# Side-chain replacements in a minibinder against a MaoC family dehydratase

The target was a MaoC family dehydratase from Hyphomicrobiales: MEMPNGAALPRELVAVSLVAGPHEVARYAELTADFNPIHLDPAFAAGTTFGRPIIHGTLGLNLVIEAIERTFGGLPDDVSVEVRFVKPVPVGSAIRAGGYLRSLEAGTYEIYVETASGERAVEGTCTIGRAPEHRNKGANAT

The starting design was a 74-residue minibinder: MKLSIKIELKPNSPANHRLKFTIPKEEFSKEMKESIEYFAKNLKGFKAKIEEKEDEVIVEIELKGIGIKKLKPL

Backbone model:
Amino acid sequence: MEMPNGAALPRELVAVSLVAGPHEVARYAELTADFNPIHLDPAFAAGTTFGRPIIHGTLGLNLVIEAIERTFGGLPDDVSVEVRFVKPVPVGSAIRAGGYLRSLEAGTYEIYVETASGERAVEGTCTIGRAPEHRNKGANAT
Amino acid sequence: MKLSIKIELKPNSPANHRLKFTIPKEEFSKEMKESIEYFAKNLKGFKAKIEEKEDEVIVEIELKGIGIKKLKPL
Repeated sequence: MEMPNGAALPRELVAVSLVAGPHEVARYAELTADFNPIHLDPAFAAGTTFGRPIIHGTLGLNLVIEAIERTFGGLPDDVSVEVRFVKPVPVGSAIRAGGYLRSLEAGTYEIYVETASGERAVEGTCTIGRAPEHRNKGANAT
Repeated sequence: MKLSIKIELKPNSPANHRLKFTIPKEEFSKEMKESIEYFAKNLKGFKAKIEEKEDEVIVEIELKGIGIKKLKPL
């Protein structure tokens, strides 16, 4: 998908939301083969520092990737994603992935996943293309 | 082909994707570690580095000639 902007980069990523209930988490576990009981088993989770099941951090990252895909009409061939999983999210929470353009020249977005209360669960950056290759791909110098 | 994390692999891709994530130790399962190590050992184009710290794990994955994409919901 082509986004209108002066440097071919939109100012914001298309936001993506999900209510990550037990059904969604179980389906994500099946899809990824990640059956860590911290996500699925209330008795196990009760013994952790959070005390109840939390969603997979990678489920949040999956929403960020979807936001990138929706924004650009597919995942660009040359992309770097760097994130930290900064706060656990209980199963049952509504979450929203998005991002804002941080550097037009570098093609870098600040990206996030946040809960309905506004707490950030995931923080990071996404860089679209490499700065020299991004310039060269736009090659109006022929 | 699937990882225990959300990444779906596409062989013979022009892609050059890099992922770096820092995850609390409680969320970094033995299954996830084994899956990452298995692909790093057996899949051409998949490189990974796992750094375990006191309370977090840093995972760096580089995919060259292999693409990633969002996993479809069931």

The site centred on target strand D78–F85, which paired with binder strand 3. Beside it lay a target helix bearing T58, N62, I65, E66 and E69, and loops containing D34, N36 and I54. All structures were computed, and each change in binding reflects a prediction for the modelled interface, not a measurement. Each mutant was compared with its parent, the best design up to that point.

## The paired strand and its flanks

L19V/L71Y underperformed the starting design in silico. Binder L19, on strand 3, had rested against target V81, while loop residue L71 grazed target N62. The mutant could not be placed reliably, so neither the smaller valine nor the bulkier tyrosine could be singled out.

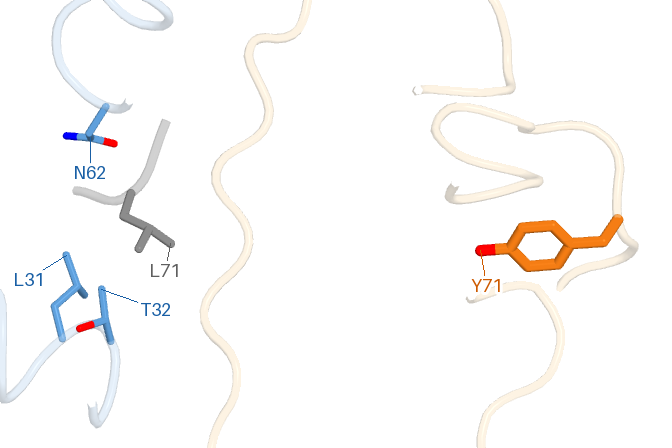
L71Y laid onto the parent's pose, with the old side chain gray, the new one orange and target L31, T32 and N62 blue. Here and below, any dashes link polar atoms that lie close in one sampled model; some don't hold up in repeat predictions, and the text doesn't count them.

E27Y left predicted affinity essentially unchanged and was not kept. The loop glutamate had contacted target I54 and hydrogen-bonded to the backbone of target G57. Tyrosine lay against target F50 and P88 instead, perhaps trading a polar anchor for nonpolar contacts of similar value.

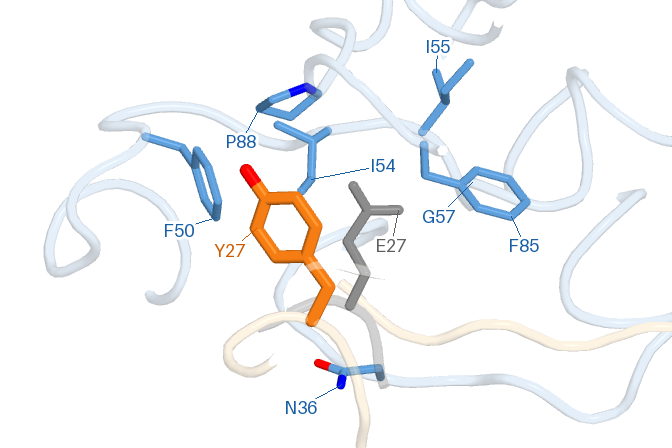
E27Y among target F50, I54, G57 and P88.

K70P was predicted to bind far more tightly and became the parent. On binder strand 6, lysine had formed a salt bridge with target E66 and a backbone hydrogen bond with target E69. Proline gave up both bonds but stayed against these residues and reached target I65, suggesting that a compact nonpolar group suited this helix better than a flexible, charged one.

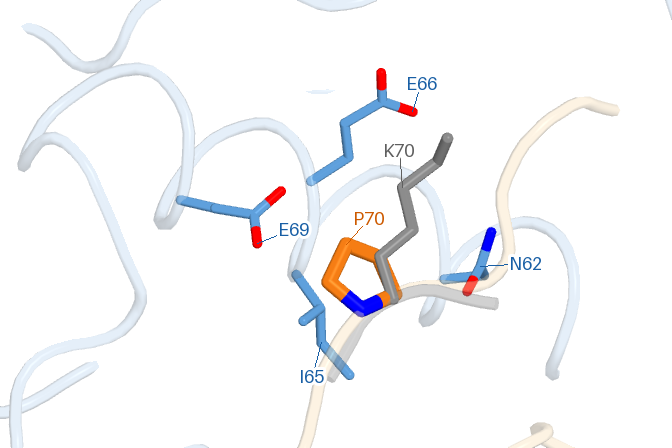
K70P beside target I65, E66 and E69.

Predicted affinity was much lower for N16H/K20V. Binder N16 and K20 had both made backbone hydrogen bonds along the target strand edge, and K20 also formed a salt bridge with target E82. Removing that charge pair may have contributed, but no dependable complex emerged to separate the replacements.

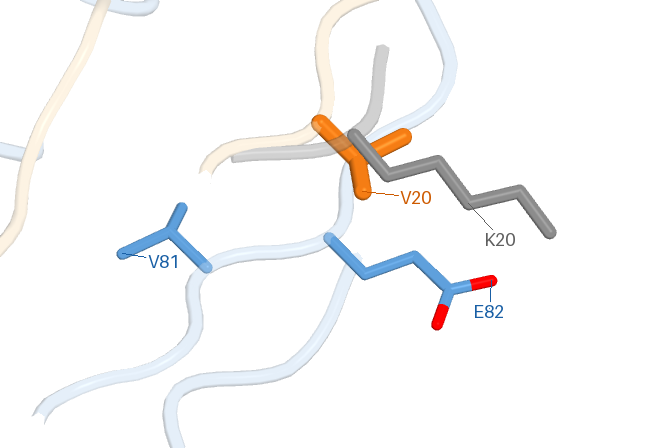
K20V laid onto the parent's pose, near target V81 and E82.

L19I/E26M outperformed the parent in silico, and both replacements were carried forward. Leucine's contact with target V81 gave way to light contacts with target L61, I65 and V81. In the binder loop, methionine kept the backbone hydrogen bond to target N36 and added a hydrophobic contact with target I38. Either change could have supplied the gain.

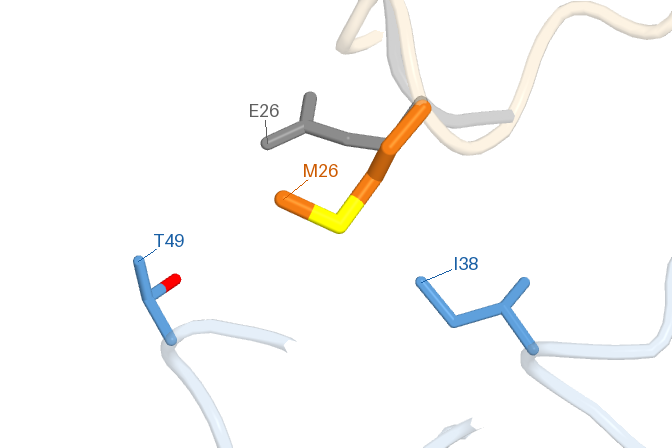
E26M with target I38 and T49.

K6G/T22V was expected to enhance affinity, and the pair was adopted. On binder strand 2, K6 had lacked a steady partner, whereas glycine made a backbone hydrogen bond to target N62. Valine, a good strand former, preserved threonine's backbone pairing with target V83 and F85 and its contact with target R84. Their separate contributions were unresolved.

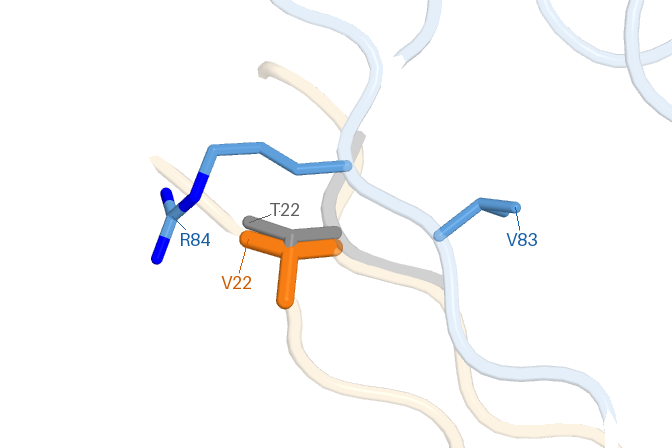
T22V opposite target V83 and R84.

R18H/M26Q performed about as well as the parent in silico and was set aside. Histidine maintained the strand pairing, added a hydrogen bond to target S80 and reached target E82 and P132. Glutamine exchanged target I38 for F50. The added contacts brought no evident net benefit.

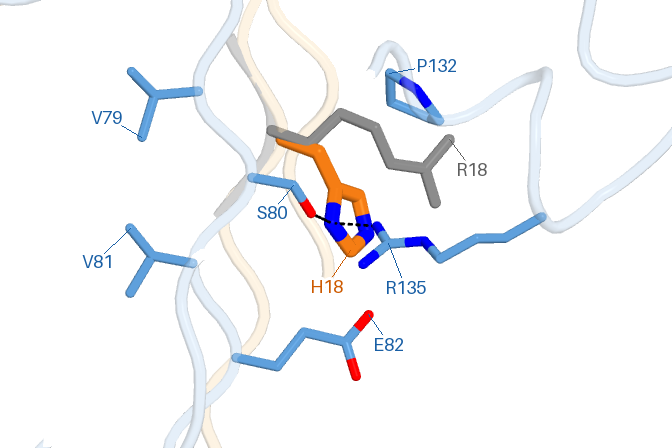
R18H near target S80, E82 and P132.

I5E/V22R was predicted to bind more weakly. Binder loop residue I5 had leaned on target T58, but glutamate found no stable partner. Arginine retained the strand pairing while bringing a positive charge close to target R84. Lost packing and charge repulsion were both plausible costs.

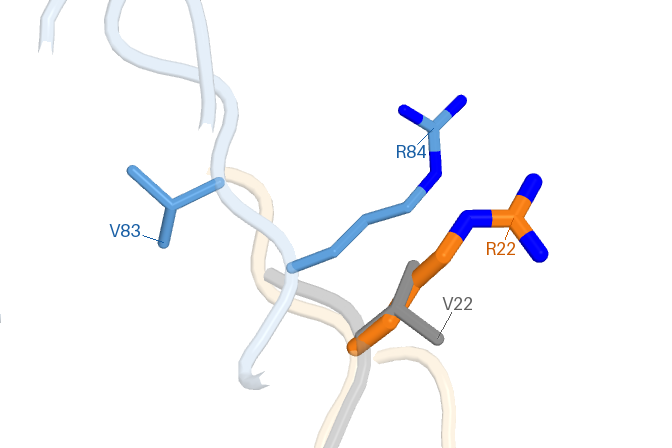
V22R beside target V83 and R84.

## The helical face and the adjoining strand

S29L/L74W lowered predicted affinity. In the binder loops, leucine made fuller contact with target D34 and N36 than serine had, and tryptophan exchanged a glancing contact with target R27 for target L18, L59 and L63. Despite this extra packing, binder E27 lost target I54 and binder K69 lost its salt bridge with target E69, possibly offsetting any benefit.

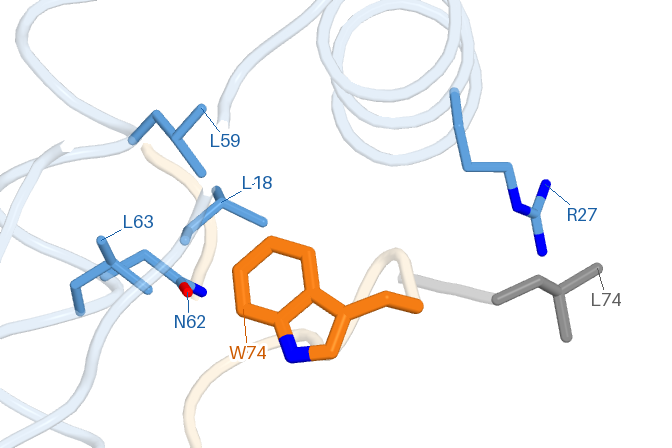
L74W with target L18, R27, L59 and L63.

P70V made no appreciable difference in silico, so proline stayed. Valine left target E66 and E69, reached target N62 and kept target I65. This suggested that the nonpolar contact with I65 shared by both residues mattered more than proline's ring.

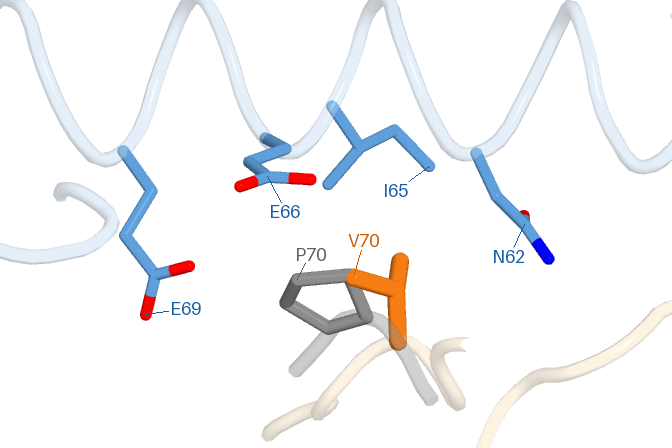
P70V alongside target N62, I65, E66 and E69.

F21N/V22I was expected to reduce affinity greatly. Binder F21 had lain against target F85, and binder V22 against target R84, but the mutant had no trustworthy binding mode. Losing the aromatic ring seemed a likelier cause than the conservative change to isoleucine, although neither was tested alone.

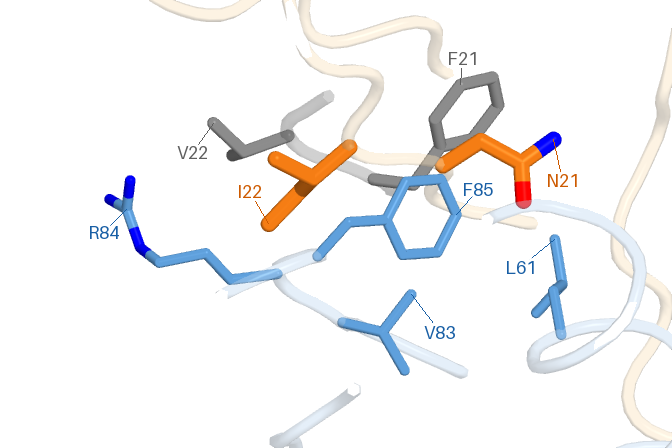
F21N/V22I laid onto the parent's pose, with target L61, V83, R84 and F85.

With I19L/E31I, predicted affinity held level and the parent was retained. Restored leucine sat more firmly against target L61 and V81. On binder helix 1, isoleucine kept glutamate's contact with target A33 and added D34. Position 19 thus appeared to accept either leucine or isoleucine.

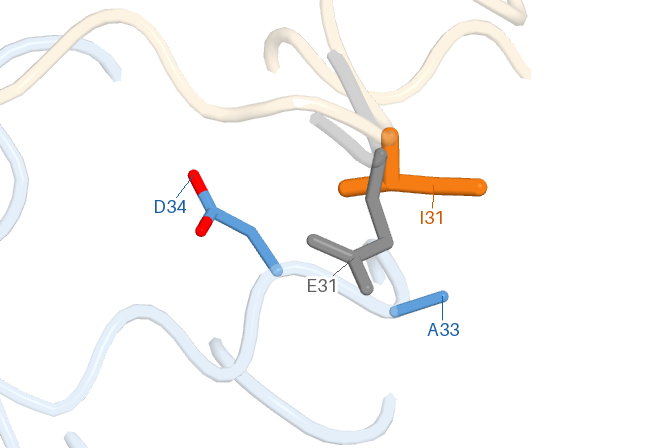
E31I next to target A33 and D34.

## The ends of strand 3 and the neighbouring loops

E27K underperformed in silico. Glutamate had contacted target H39 and I54 and hydrogen-bonded to the target G57 backbone, whereas lysine only skimmed target I54 and P88. Since tyrosine had been tolerated, the likely problem was giving up this anchor without compensating packing.

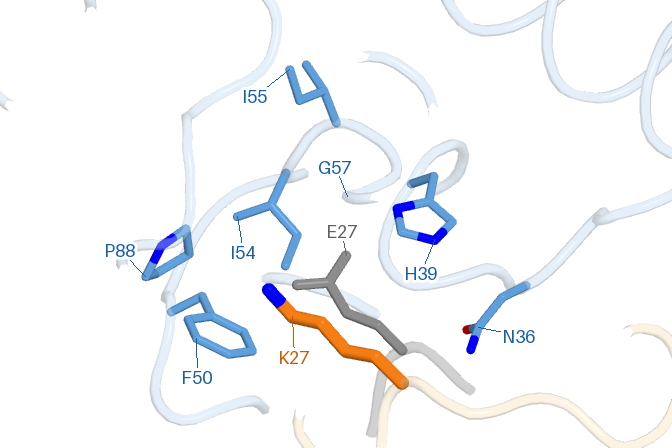
E27K among target H39, I54, G57 and P88.

N16T/E27R was predicted to bind far more weakly. Threonine kept the backbone pairing with target D77 and added bonds to target D78 and V79, but arginine abandoned glutamate's partners for target P88. The binder shifted, losing hydrogen bonds to target T32 and N62. Together with E27K, this suggested that position 27 disfavoured positive charge, though N16T may have contributed.

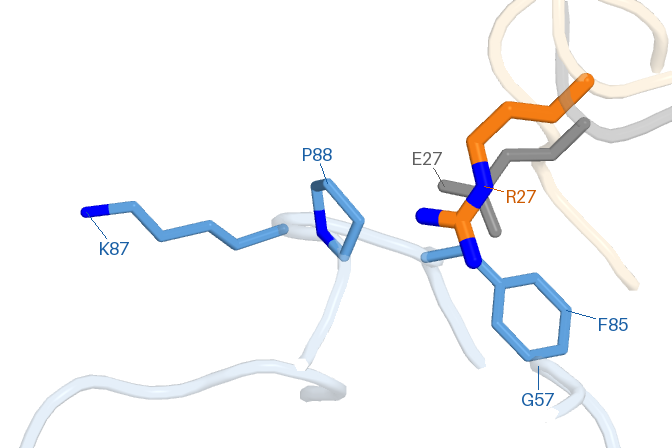
E27R with the parent laid onto the new pose, near target G57, F85, K87 and P88.

I23M/S29H had little effect on predicted affinity and was not retained. Methionine met target F85 as isoleucine had, consistent with tolerance for another hydrophobic residue. Histidine replaced serine's faint loop contacts with packing and a hydrogen bond to target D34, without a net gain for the pair.

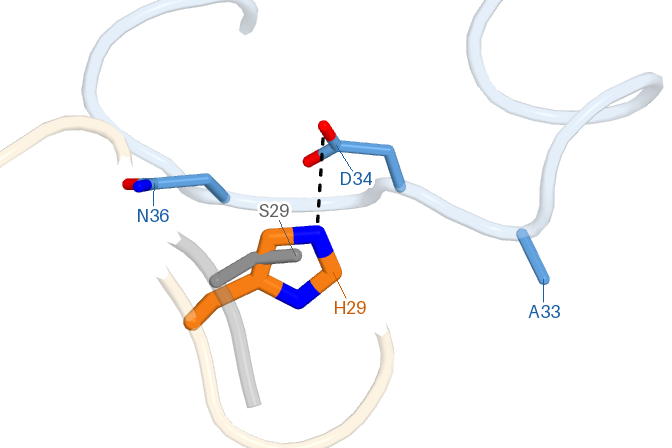
S29H beside target A33, D34 and N36.

F21R/I23Q underperformed by a wide margin in silico. Binder F21 and I23 had both contacted target F85, and with polar residues in their place no convincing complex formed. As with F21N/V22I, the result pointed to a need for nonpolar cover on that ring.

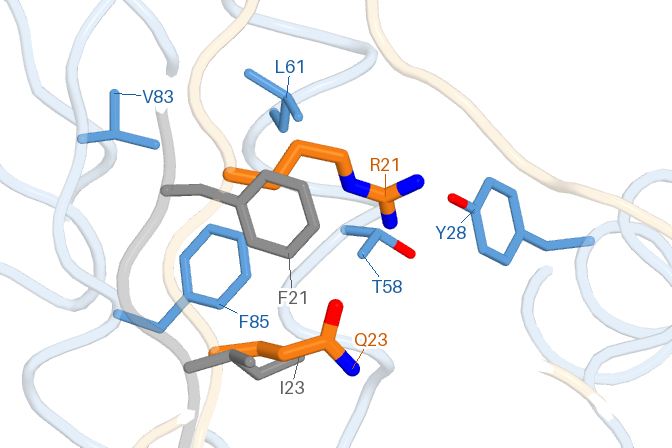
F21R/I23Q laid onto the parent's pose, near target T58, L61, V83 and F85.

For I5S/A15K, predicted affinity was lower. Lysine, in the loop before strand 3, kept alanine's contact with target D77 and added a salt bridge to it and a hydrogen bond to the target L75 backbone. Serine, however, only brushed target Y28 and T58. As with I5E/V22R, losing isoleucine's packing against T58 may have been costly.

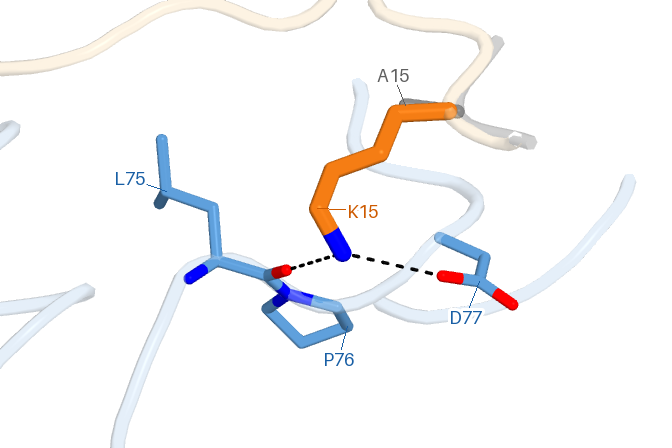
A15K with target L75, P76 and D77.

## What the target wants from a binder

The best design carried K6G/L19I/T22V/E26M/K70P, had a confidently modelled interface and was predicted to bind far more tightly than the start: MKLSIGIELKPNSPANHRIKFVIPKMEFSKEMKESIEYFAKNLKGFKAKIEEKEDEVIVEIELKGIGIKPLKPL

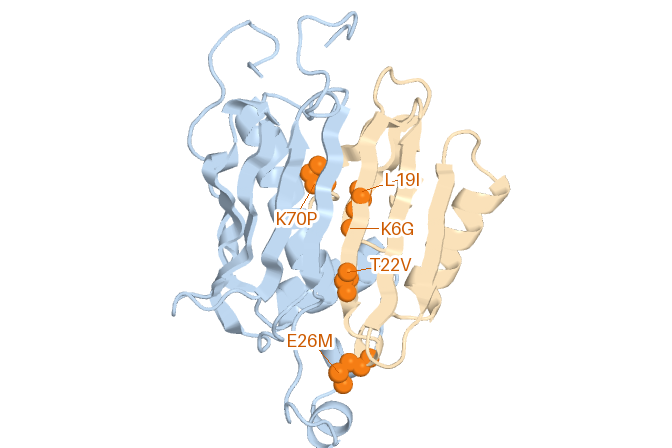
The final complex, with the target pale blue, the binder pale orange and side chains that differ from the start as orange spheres.

The predictions favoured a binder strand whose positions 16, 18, 20 and 22 paired with the target backbone from D77 to F85, with F21 and a hydrophobic residue at 23 covering target F85. The clearest single gain came from a compact nonpolar residue at binder position 70, against target I65. Glutamate suited binder position 27, with tyrosine a comparable alternative.

Evidence from paired replacements was less direct. On the binder it supported isoleucine at 5, glycine at 6 together with valine at 22, leucine or isoleucine at 19, lysine at 20 and methionine at 26.

The predictions disfavoured positive charge at binder position 27, as well as mutants carrying polar residues at 5 or 21 or arginine beside target R84. Extra peripheral contacts did not reliably raise predicted affinity, particularly when established contacts were lost along the way.